# Nanobody replacements at the interface with a DUF6504 domain-containing protein

The nanobody covers a surface of the DUF6504 domain-containing protein built from strands and their adjoining loops. The target's strands present nonpolar L14, I63, V79, W81 and W97, along with the segment Q40 to E42. Its loops add A18, P20, W56 and the positively charged R57 and R85.

Target sequence: MPVEFIGKPIEVKLSEDAAPVPVAFRLGRKEYKVADVLQQWEDHAFGQAIRGHGDWRSGPQRIYYRLRTTEGEVYEVYVEWLATRRQGRRRQEKSKWFAHRRIS

Starting nanobody sequence: QVQLQESGGGLVQAGGSLRLSCAASGSFLFAVRADWDRQAPGKQRELVATINFFNGTKYADSVKGRFTISRDNAKNTVYLQMNSLKPEDTAVYYCNAFLLRSSPTVTDYWGQGTQVTVSS

The predicted pose of the binder on its target:
Amino acid sequence: MPVEFIGKPIEVKLSEDAAPVPVAFRLGRKEYKVADVLQQWEDHAFGQAIRGHGDWRSGPQRIYYRLRTTEGEVYEVYVEWLATRRQGRRRQEKSKWFAHRRIS
Amino acid sequence: QVQLQESGGGLVQAGGSLRLSCAASGSFLFAVRADWDRQAPGKQRELVATINFFNGTKYADSVKGRFTISRDNAKNTVYLQMNSLKPEDTAVYYCNAFLLRSSPTVTDYWGQGTQVTVSS
Repeated sequence: MPVEFIGKPIEVKLSEDAAPVPVAFRLGRKEYKVADVLQQWEDHAFGQAIRGHGDWRSGPQRIYYRLRTTEGEVYEVYVEWLATRRQGRRRQEKSKWFAHRRIS
Repeated sequence: QVQLQESGGGLVQAGGSLRLSCAASGSFLFAVRADWDRQAPGKQRELVATINFFNGTKYADSVKGRFTISRDNAKNTVYLQMNSLKPEDTAVYYCNAFLLRSSPTVTDYWGQGTQVTVSS
């Protein structure tokens, strides 16, 4: 199967345990159920390139998940949030989930 | 609701060591990121150390080689080992944890702080 780059916001359902992981997501009109979480990682390259002056806490942070669906497809998704607190709404700023690509 | 509590602060002579602990109640097991910050009176809050989900760490230049952040997921605790303490390290130390939650998706929590005082 060819790799497909997606770059779209998605809705994600998380497990209800102490270490929540994705168990389902909706991309467009289709819901996918997660059979396995194959891998998780953080995007260091993006964060380093944007920061500049050693405020390595600033800007968006991402945790990536490689997921196998119950249909056997493999997707990469990520959650993005701001790690830097600012007064007012920054601590309450919404995190967002995105589909990055389909690998297989 | 997650609550964080720092401990291990106190008065110590220059050159000494302290270990700070940040313990969570509830579901703190797998924070995607945990930070130690510090703030001295009249100064801006400063990020001191961070640890990610995969135990990758980063440190402020002022503490590299002297401080070590670590965590024990089984004990629901993050640590800051502070060696070779200097009077300039005197501050209130805060832990901050970022948790993946269903709503909002990622939420951070702060502890109340623990005082570290380093005498010359």

All structures and outcomes are computed rather than measured, with each change judged by how a structure prediction scores the interface. Numbering is sequential along each chain and follows no antibody scheme. Each mutant is compared with the parent sequence, the best design at that point, and its replacements are carried forward only where stated.

## CDR3 and the contacts around target R57

The first mutant carries L100R in CDR3, where the binder's leucine rests against target L14, P20 and W97. It ranks lower than the parent sequence. The mutant cannot be placed reliably on the target, but a charged side chain is probably a poor match for this nonpolar patch.

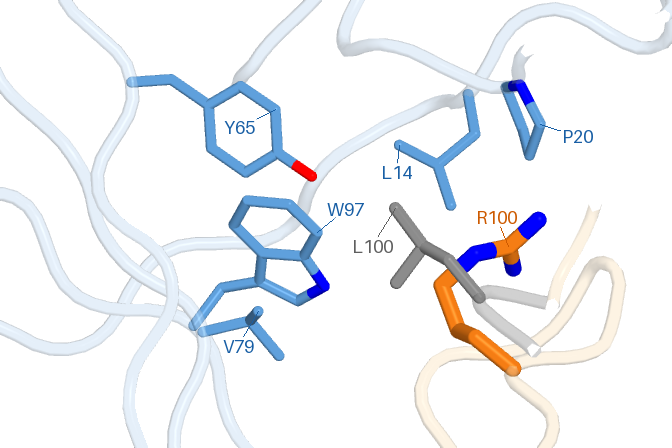
L100R near target L14, P20 and W97, with the old side chain in gray, the new one in orange and target residues in blue. Only one of the repeated predictions is pictured each time, with dashes for its possible hydrogen bonds; a bond that most other predictions lack is treated as absent in the text.

R33N+D35N+N96R alters the binder's surroundings of target R57, which lies against R33 despite their like charges, forms a salt bridge with D35 and hydrogen-bonds to N96. The combination is predicted to destabilize the complex, and it yields no dependable binding geometry. Removing an acid and moving a positive charge near R57 may be unfavorable, although the individual effects cannot be separated.

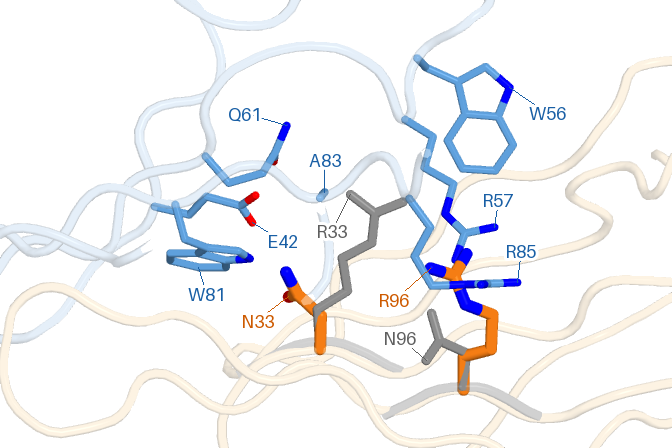
R33N and N96R overlaid on the parent pose, with target W56, R57, W81 and R85.

D108E lengthens a CDR3 acid that only grazes target R85 and R91. The ranking is essentially unchanged. E108 reaches target Q92 and binder T105 gains a hydrogen bond to target W97, while binder K58 and W110 lose contact with target W56 and R85, respectively. These changes may offset one another.

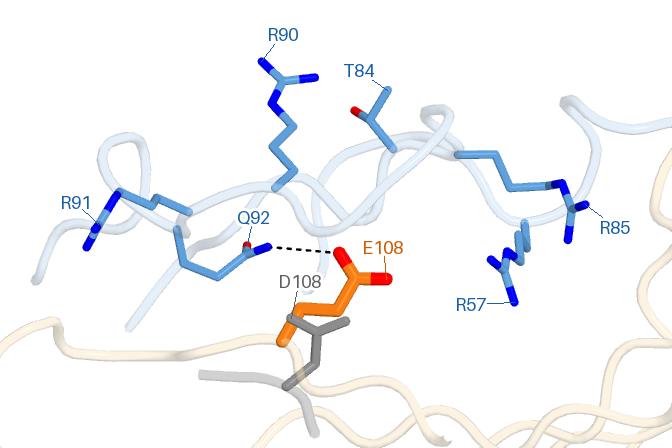
D108E with target R85, R91 and Q92.

In CDR1, R33H replaces the arginine lying against target R57. Predicted affinity stays about the same. Histidine still meets R57 in a shifted pose, where binder D35 pairs with target R85 and binder P104 engages target L14 and W97. Any relief of charge repulsion may be balanced by binder T105 leaving target V79 and W97.

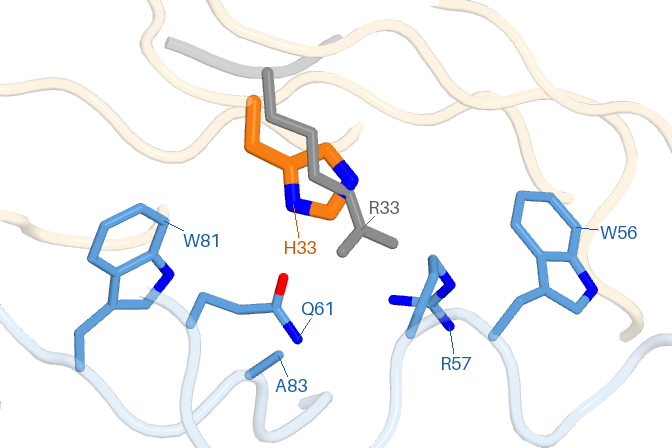
R33H with target W56, R57 and Q61.

## The CDRs across the target's strands

F53L changes a CDR2 phenylalanine that makes only marginal contact with target Q40. This mutant ranks higher and becomes the parent sequence. L53 settles against target I63, suggesting that a smaller, branched side chain fits this nonpolar surface better. Elsewhere, binder F98 gains contact with target R85 and binder R33 moves away from target R57, either of which could contribute.

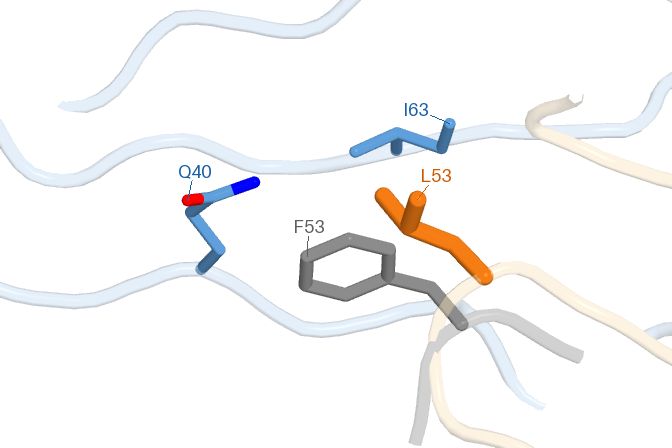
F53L with target Q40 and I63.

R33N, now made alone, removes a binder arginine that in this parent hydrogen-bonds to target Q61 and lies near the like charge of target R85. The result is a predicted loss. N33 scarcely reaches target R57, and new contacts elsewhere, including a salt bridge from binder D35 to R57, do not compensate. Asparagine may be too short to maintain the bond to Q61.

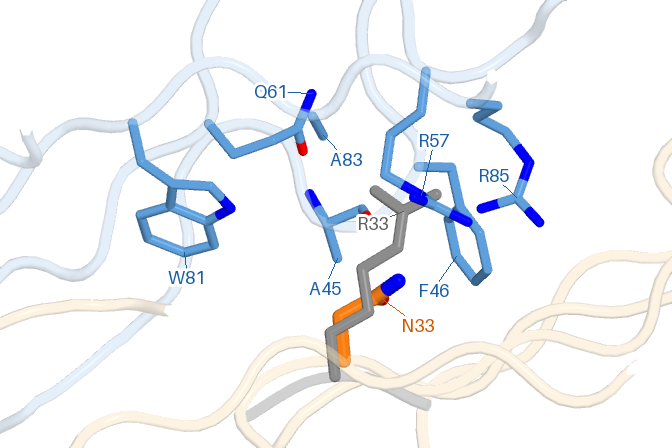
R33N with target R57, Q61 and R85.

L100Y puts an aromatic ring where the binder's leucine meets target L14, P20 and W97. Predicted affinity is lower. The pose shifts, and tyrosine retains only P20 among those partners, so its bulk or its hydroxyl group is probably hard to accommodate.

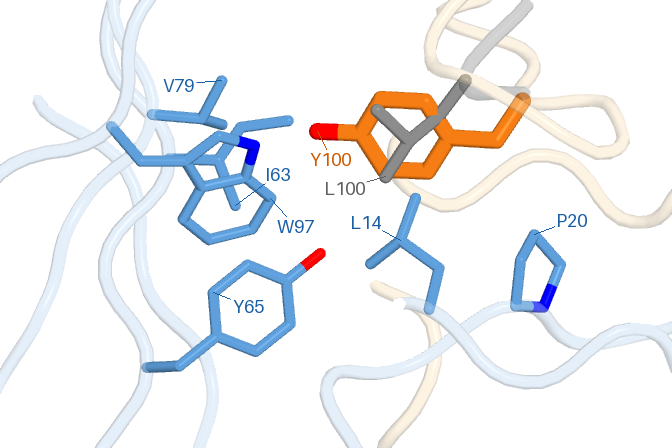
L100Y with target L14, P20, V79 and W97.

F54Y+Y59D+L100D spans CDR2 and CDR3. Binder F54 lies along target Q40, W41 and E42, binder Y59 brushes target W56, and binder L100 occupies its nonpolar patch. The mutant ranks far lower, with no trustworthy model of the complex. Burying aspartate at position 100 is a plausible cause, given the earlier results there, but the other replacements may share responsibility.

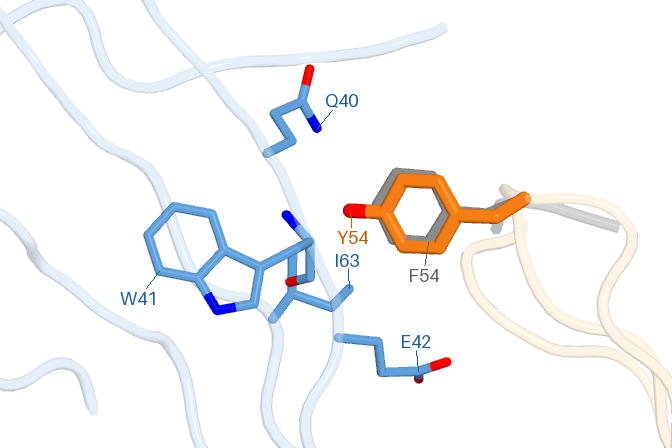
F54Y overlaid on the parent pose, with target Q40, W41 and E42.

V32L+Y59F+F98I changes the binder's V32, which contacts target I63 and W81, its Y59, at the fringe of target W56, and its F98, which covers target W81, A83 and R85. This mutant is inferior by the score. L32 keeps only I63, I98 keeps only W81, and F59 remains peripheral. Reduced packing around W81 may explain the loss, though no replacement is isolated.

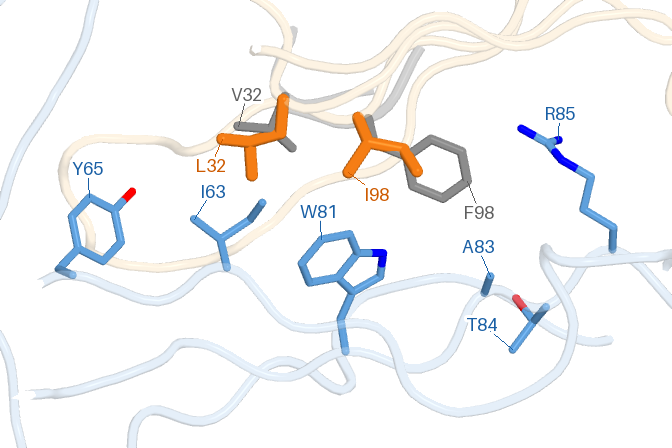
V32L and F98I with target I63, W81, A83 and R85.

## Target W56, R85 and the nonpolar patches

D35Q neutralizes the binder acid that forms a salt bridge with target R85 in the parent sequence. It is predicted to destabilize the complex. Q35 makes only a glancing contact with target W56, and the nanobody shifts, gaining some contacts but separating its V32 from target W81 and its L47 from target R57. The acid probably helps position the binder beside the target's arginines.

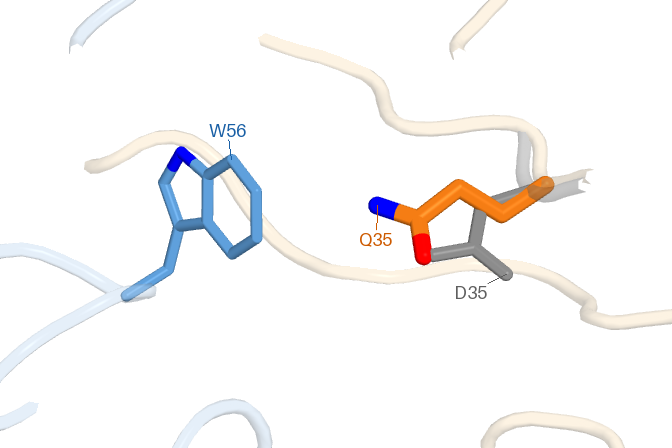
D35Q with target W56, the parent binder overlaid on the mutant pose.

T50N replaces a CDR2 threonine that sits against target F46 and W56. The mutant ranks lower. N50 holds on to W56 but loses F46, as do binder N52 and K58. Threonine's branched shape and methyl group may suit these aromatic rings better than a polar amide does.

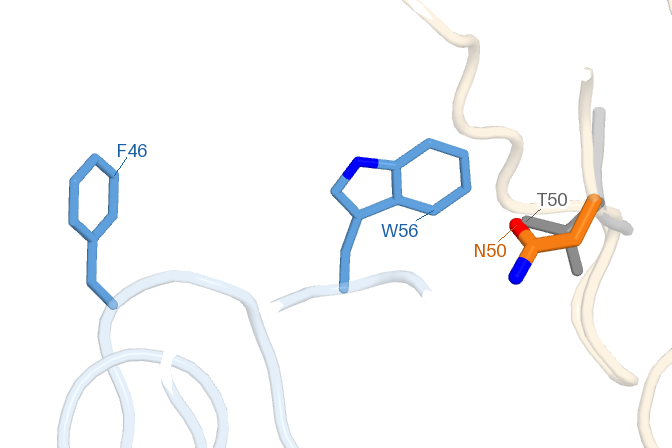
T50N with target F46 and W56.

R101G removes a CDR3 side chain at a position that hardly meets target L14. The replacement is neutral by the score. Glycine is similarly remote, while binder F30 gains target P20 and binder F98 loses target R85. The arginine appears to contribute little to the interface.

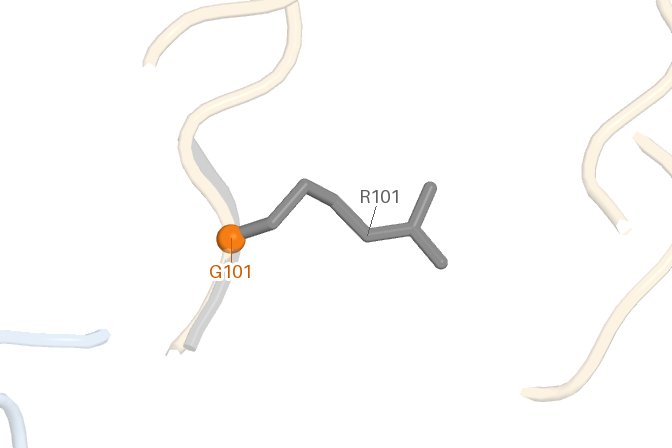
R101G, with no target residue near enough to be drawn.

R33D+T50W+Y59S replaces the binder residues that, respectively, hydrogen-bond to target Q61, rest on target F46 and W56, and skirt W56. A large predicted loss follows. The binding geometry is too uncertain to show why, although tryptophan could crowd the space that threonine fills, and aspartate lacks arginine's reach.

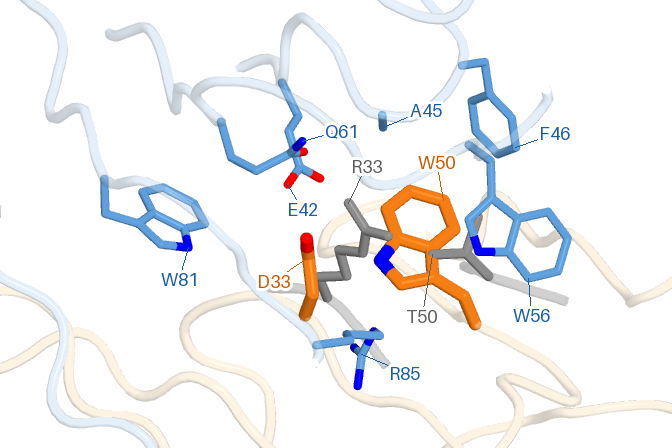
R33D and T50W with target F46, W56, Q61 and R85.

L100F places phenylalanine at the binder position that contacts target L14, P20 and W97. It is inferior to the parent sequence by the score. The ring keeps all of these partners, so the local contacts do not explain the result; farther away, binder R33 approaches the like charge of target R57, which pairs with binder D35. Taken with the tyrosine and arginine mutants, the outcome suggests that leucine's shape matters as well as its nonpolar character.

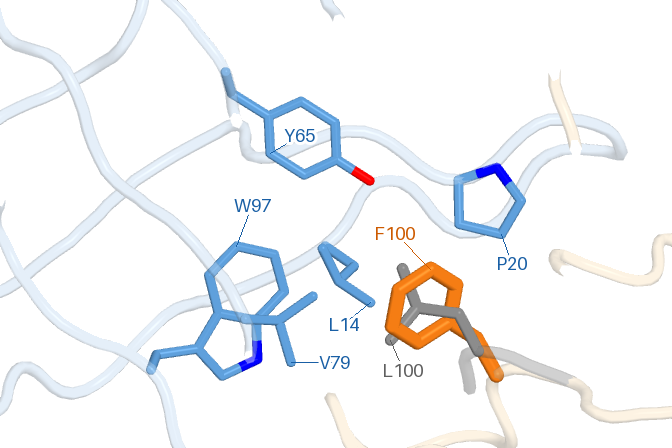
L100F with target L14, P20 and W97.

V32M lengthens the CDR1 side chain lying on target I63 and W81. Predicted affinity is about level with that of the parent sequence. Methionine preserves both contacts, and binder F54 also reaches I63. The site seems to tolerate a flexible nonpolar side chain without benefiting from the extra length.

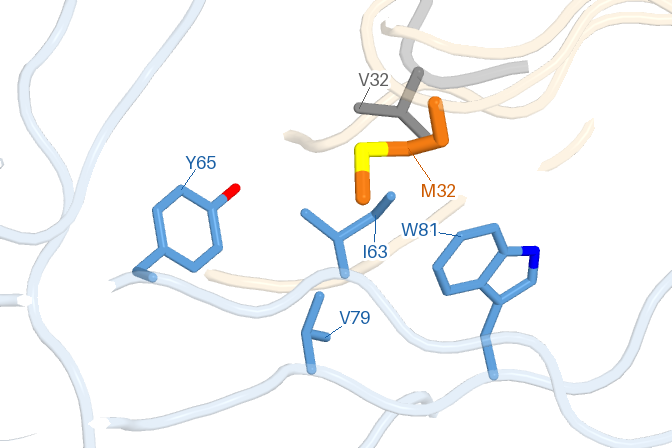
V32M with target I63, Y65, V79 and W81.

## The rim near target L14, P20 and E42

P104A replaces a CDR3 proline that touches target L14 and W97 and makes a backbone hydrogen bond to W97. The replacement is predicted to stabilize the complex, and it joins F53L in the parent sequence. Alanine preserves the same interactions, and binder D108 gains a salt bridge with target R91. Release of proline's backbone constraint may let the loop settle more favorably. The contact between binder F98 and target R85 disappears here, as in several neutral and lower-ranking mutants, so it seems a poor guide to outcome.

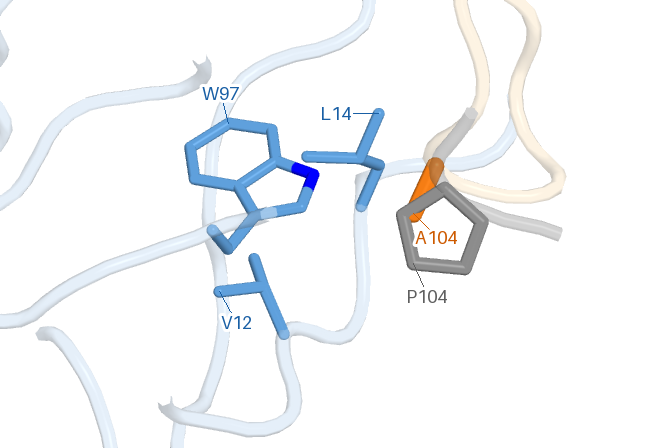
P104A with target V12, L14 and W97.

N52S shortens a CDR2 residue that hydrogen-bonds to target E42 and lies against target E42 and F46. The mutant ranks about the same. Serine keeps the hydrogen bond but gives up the packing, which suggests that the bond is the more useful interaction. The salt bridge between binder D108 and target R91 is also lost, without evident cost.

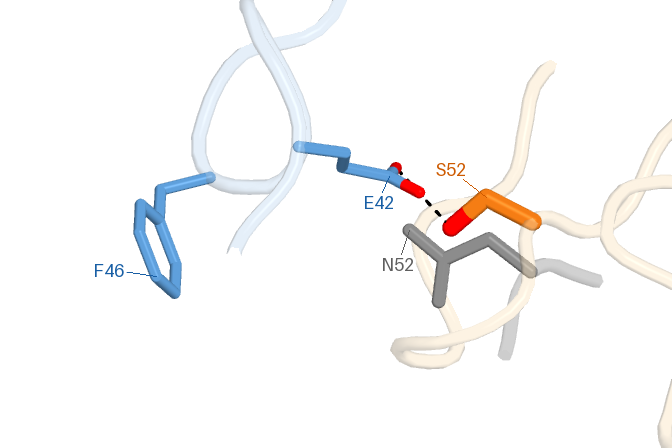
N52S with target E42 and F46.

F30I+K58D+S102V alters every CDR. In the parent sequence, binder F30 contacts target A18 and A19, binder K58 contacts target F46 and W56, and binder S102 contacts target E16. Predicted affinity is higher, and all three replacements are carried forward. In a shifted pose, I30 moves onto target P20, D58 stays on W56 and V102 stays on E16. Binder L29 now lies against target L14 and P20, although binder L100 loses target W97. Closer nonpolar packing by CDR1 may underlie the gain, but no single replacement can be credited.

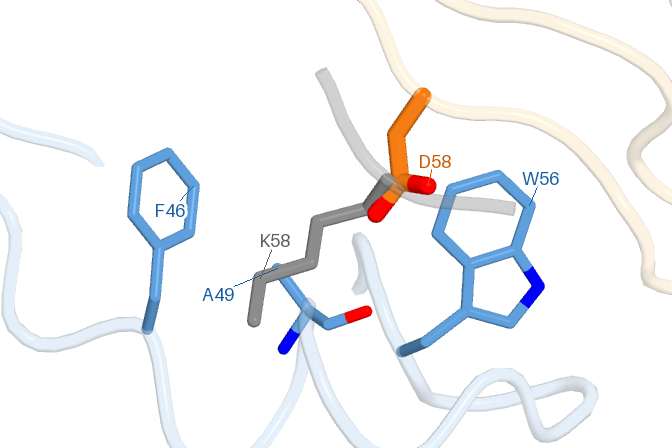
K58D with target F46, A49 and W56.

I30Y returns an aromatic ring to the binder position that now rests on target P20. The mutant ranks lower. The pose moves again, with Y30 on target A18 and A19, where phenylalanine sat earlier, and binder L29 withdrawn from target L14 and P20. This reversal supports the inference that isoleucine lets the neighboring leucine reach the nonpolar patch.

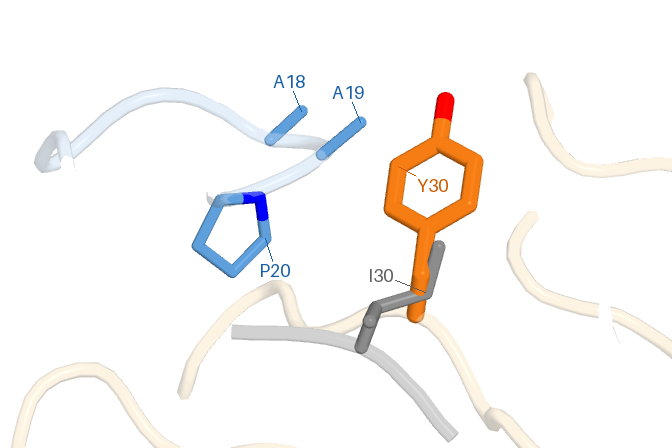
I30Y with target A18, A19 and P20.

## The complete interface

The best design carries F30I+K58D+S102V together with the earlier F53L and P104A. It ranks far higher than the starting nanobody, and its interface is predicted with confidence.

Final nanobody sequence: QVQLQESGGGLVQAGGSLRLSCAASGSFLIAVRADWDRQAPGKQRELVATINLFNGTDYADSVKGRFTISRDNAKNTVYLQMNSLKPEDTAVYYCNAFLLRVSATVTDYWGQGTQVTVSS

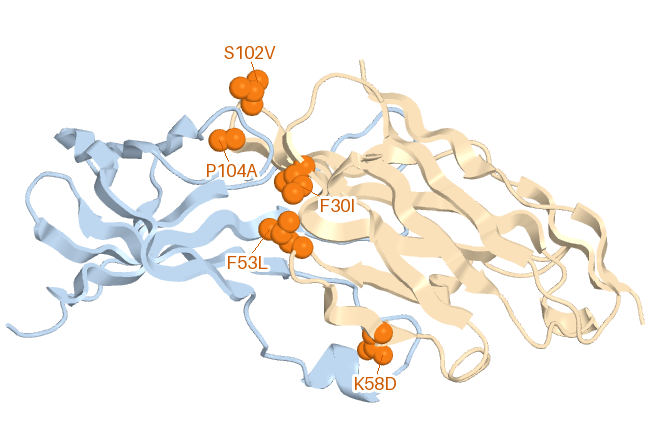
The final complex, with the target in pale blue, the binder in pale orange and side chains that differ from the start as orange spheres.

The predictions favor compact aliphatic side chains over the target's L14, P20 and W97, supplied by binder L29, I30, L100 and A104. Backbone hydrogen bonds tie binder A104 to target W97 and binder V106 to target S95. Around target I63 and W81, the favored binder is also nonpolar, with valine or methionine at 32, leucine at 53 and phenylalanine retained at 98. In CDR2, T50 sits against target W56, F54 lies along target Q40 to E42, and either asparagine or serine at 52 provides a hydrogen bond to E42. Acidic binder residues suit the target's arginines: aspartate is preferred to glutamine at 35, and D37 pairs with target R85 in the final model.

The predictions disfavor charged or aromatic residues at binder position 100, tyrosine at 30, and asparagine at 33 or 50. The replacements tried at the peripheral positions 101 and 108 make little difference. Overall, they favor fitting the target's nonpolar patches with side chains of modest size over adding bulk.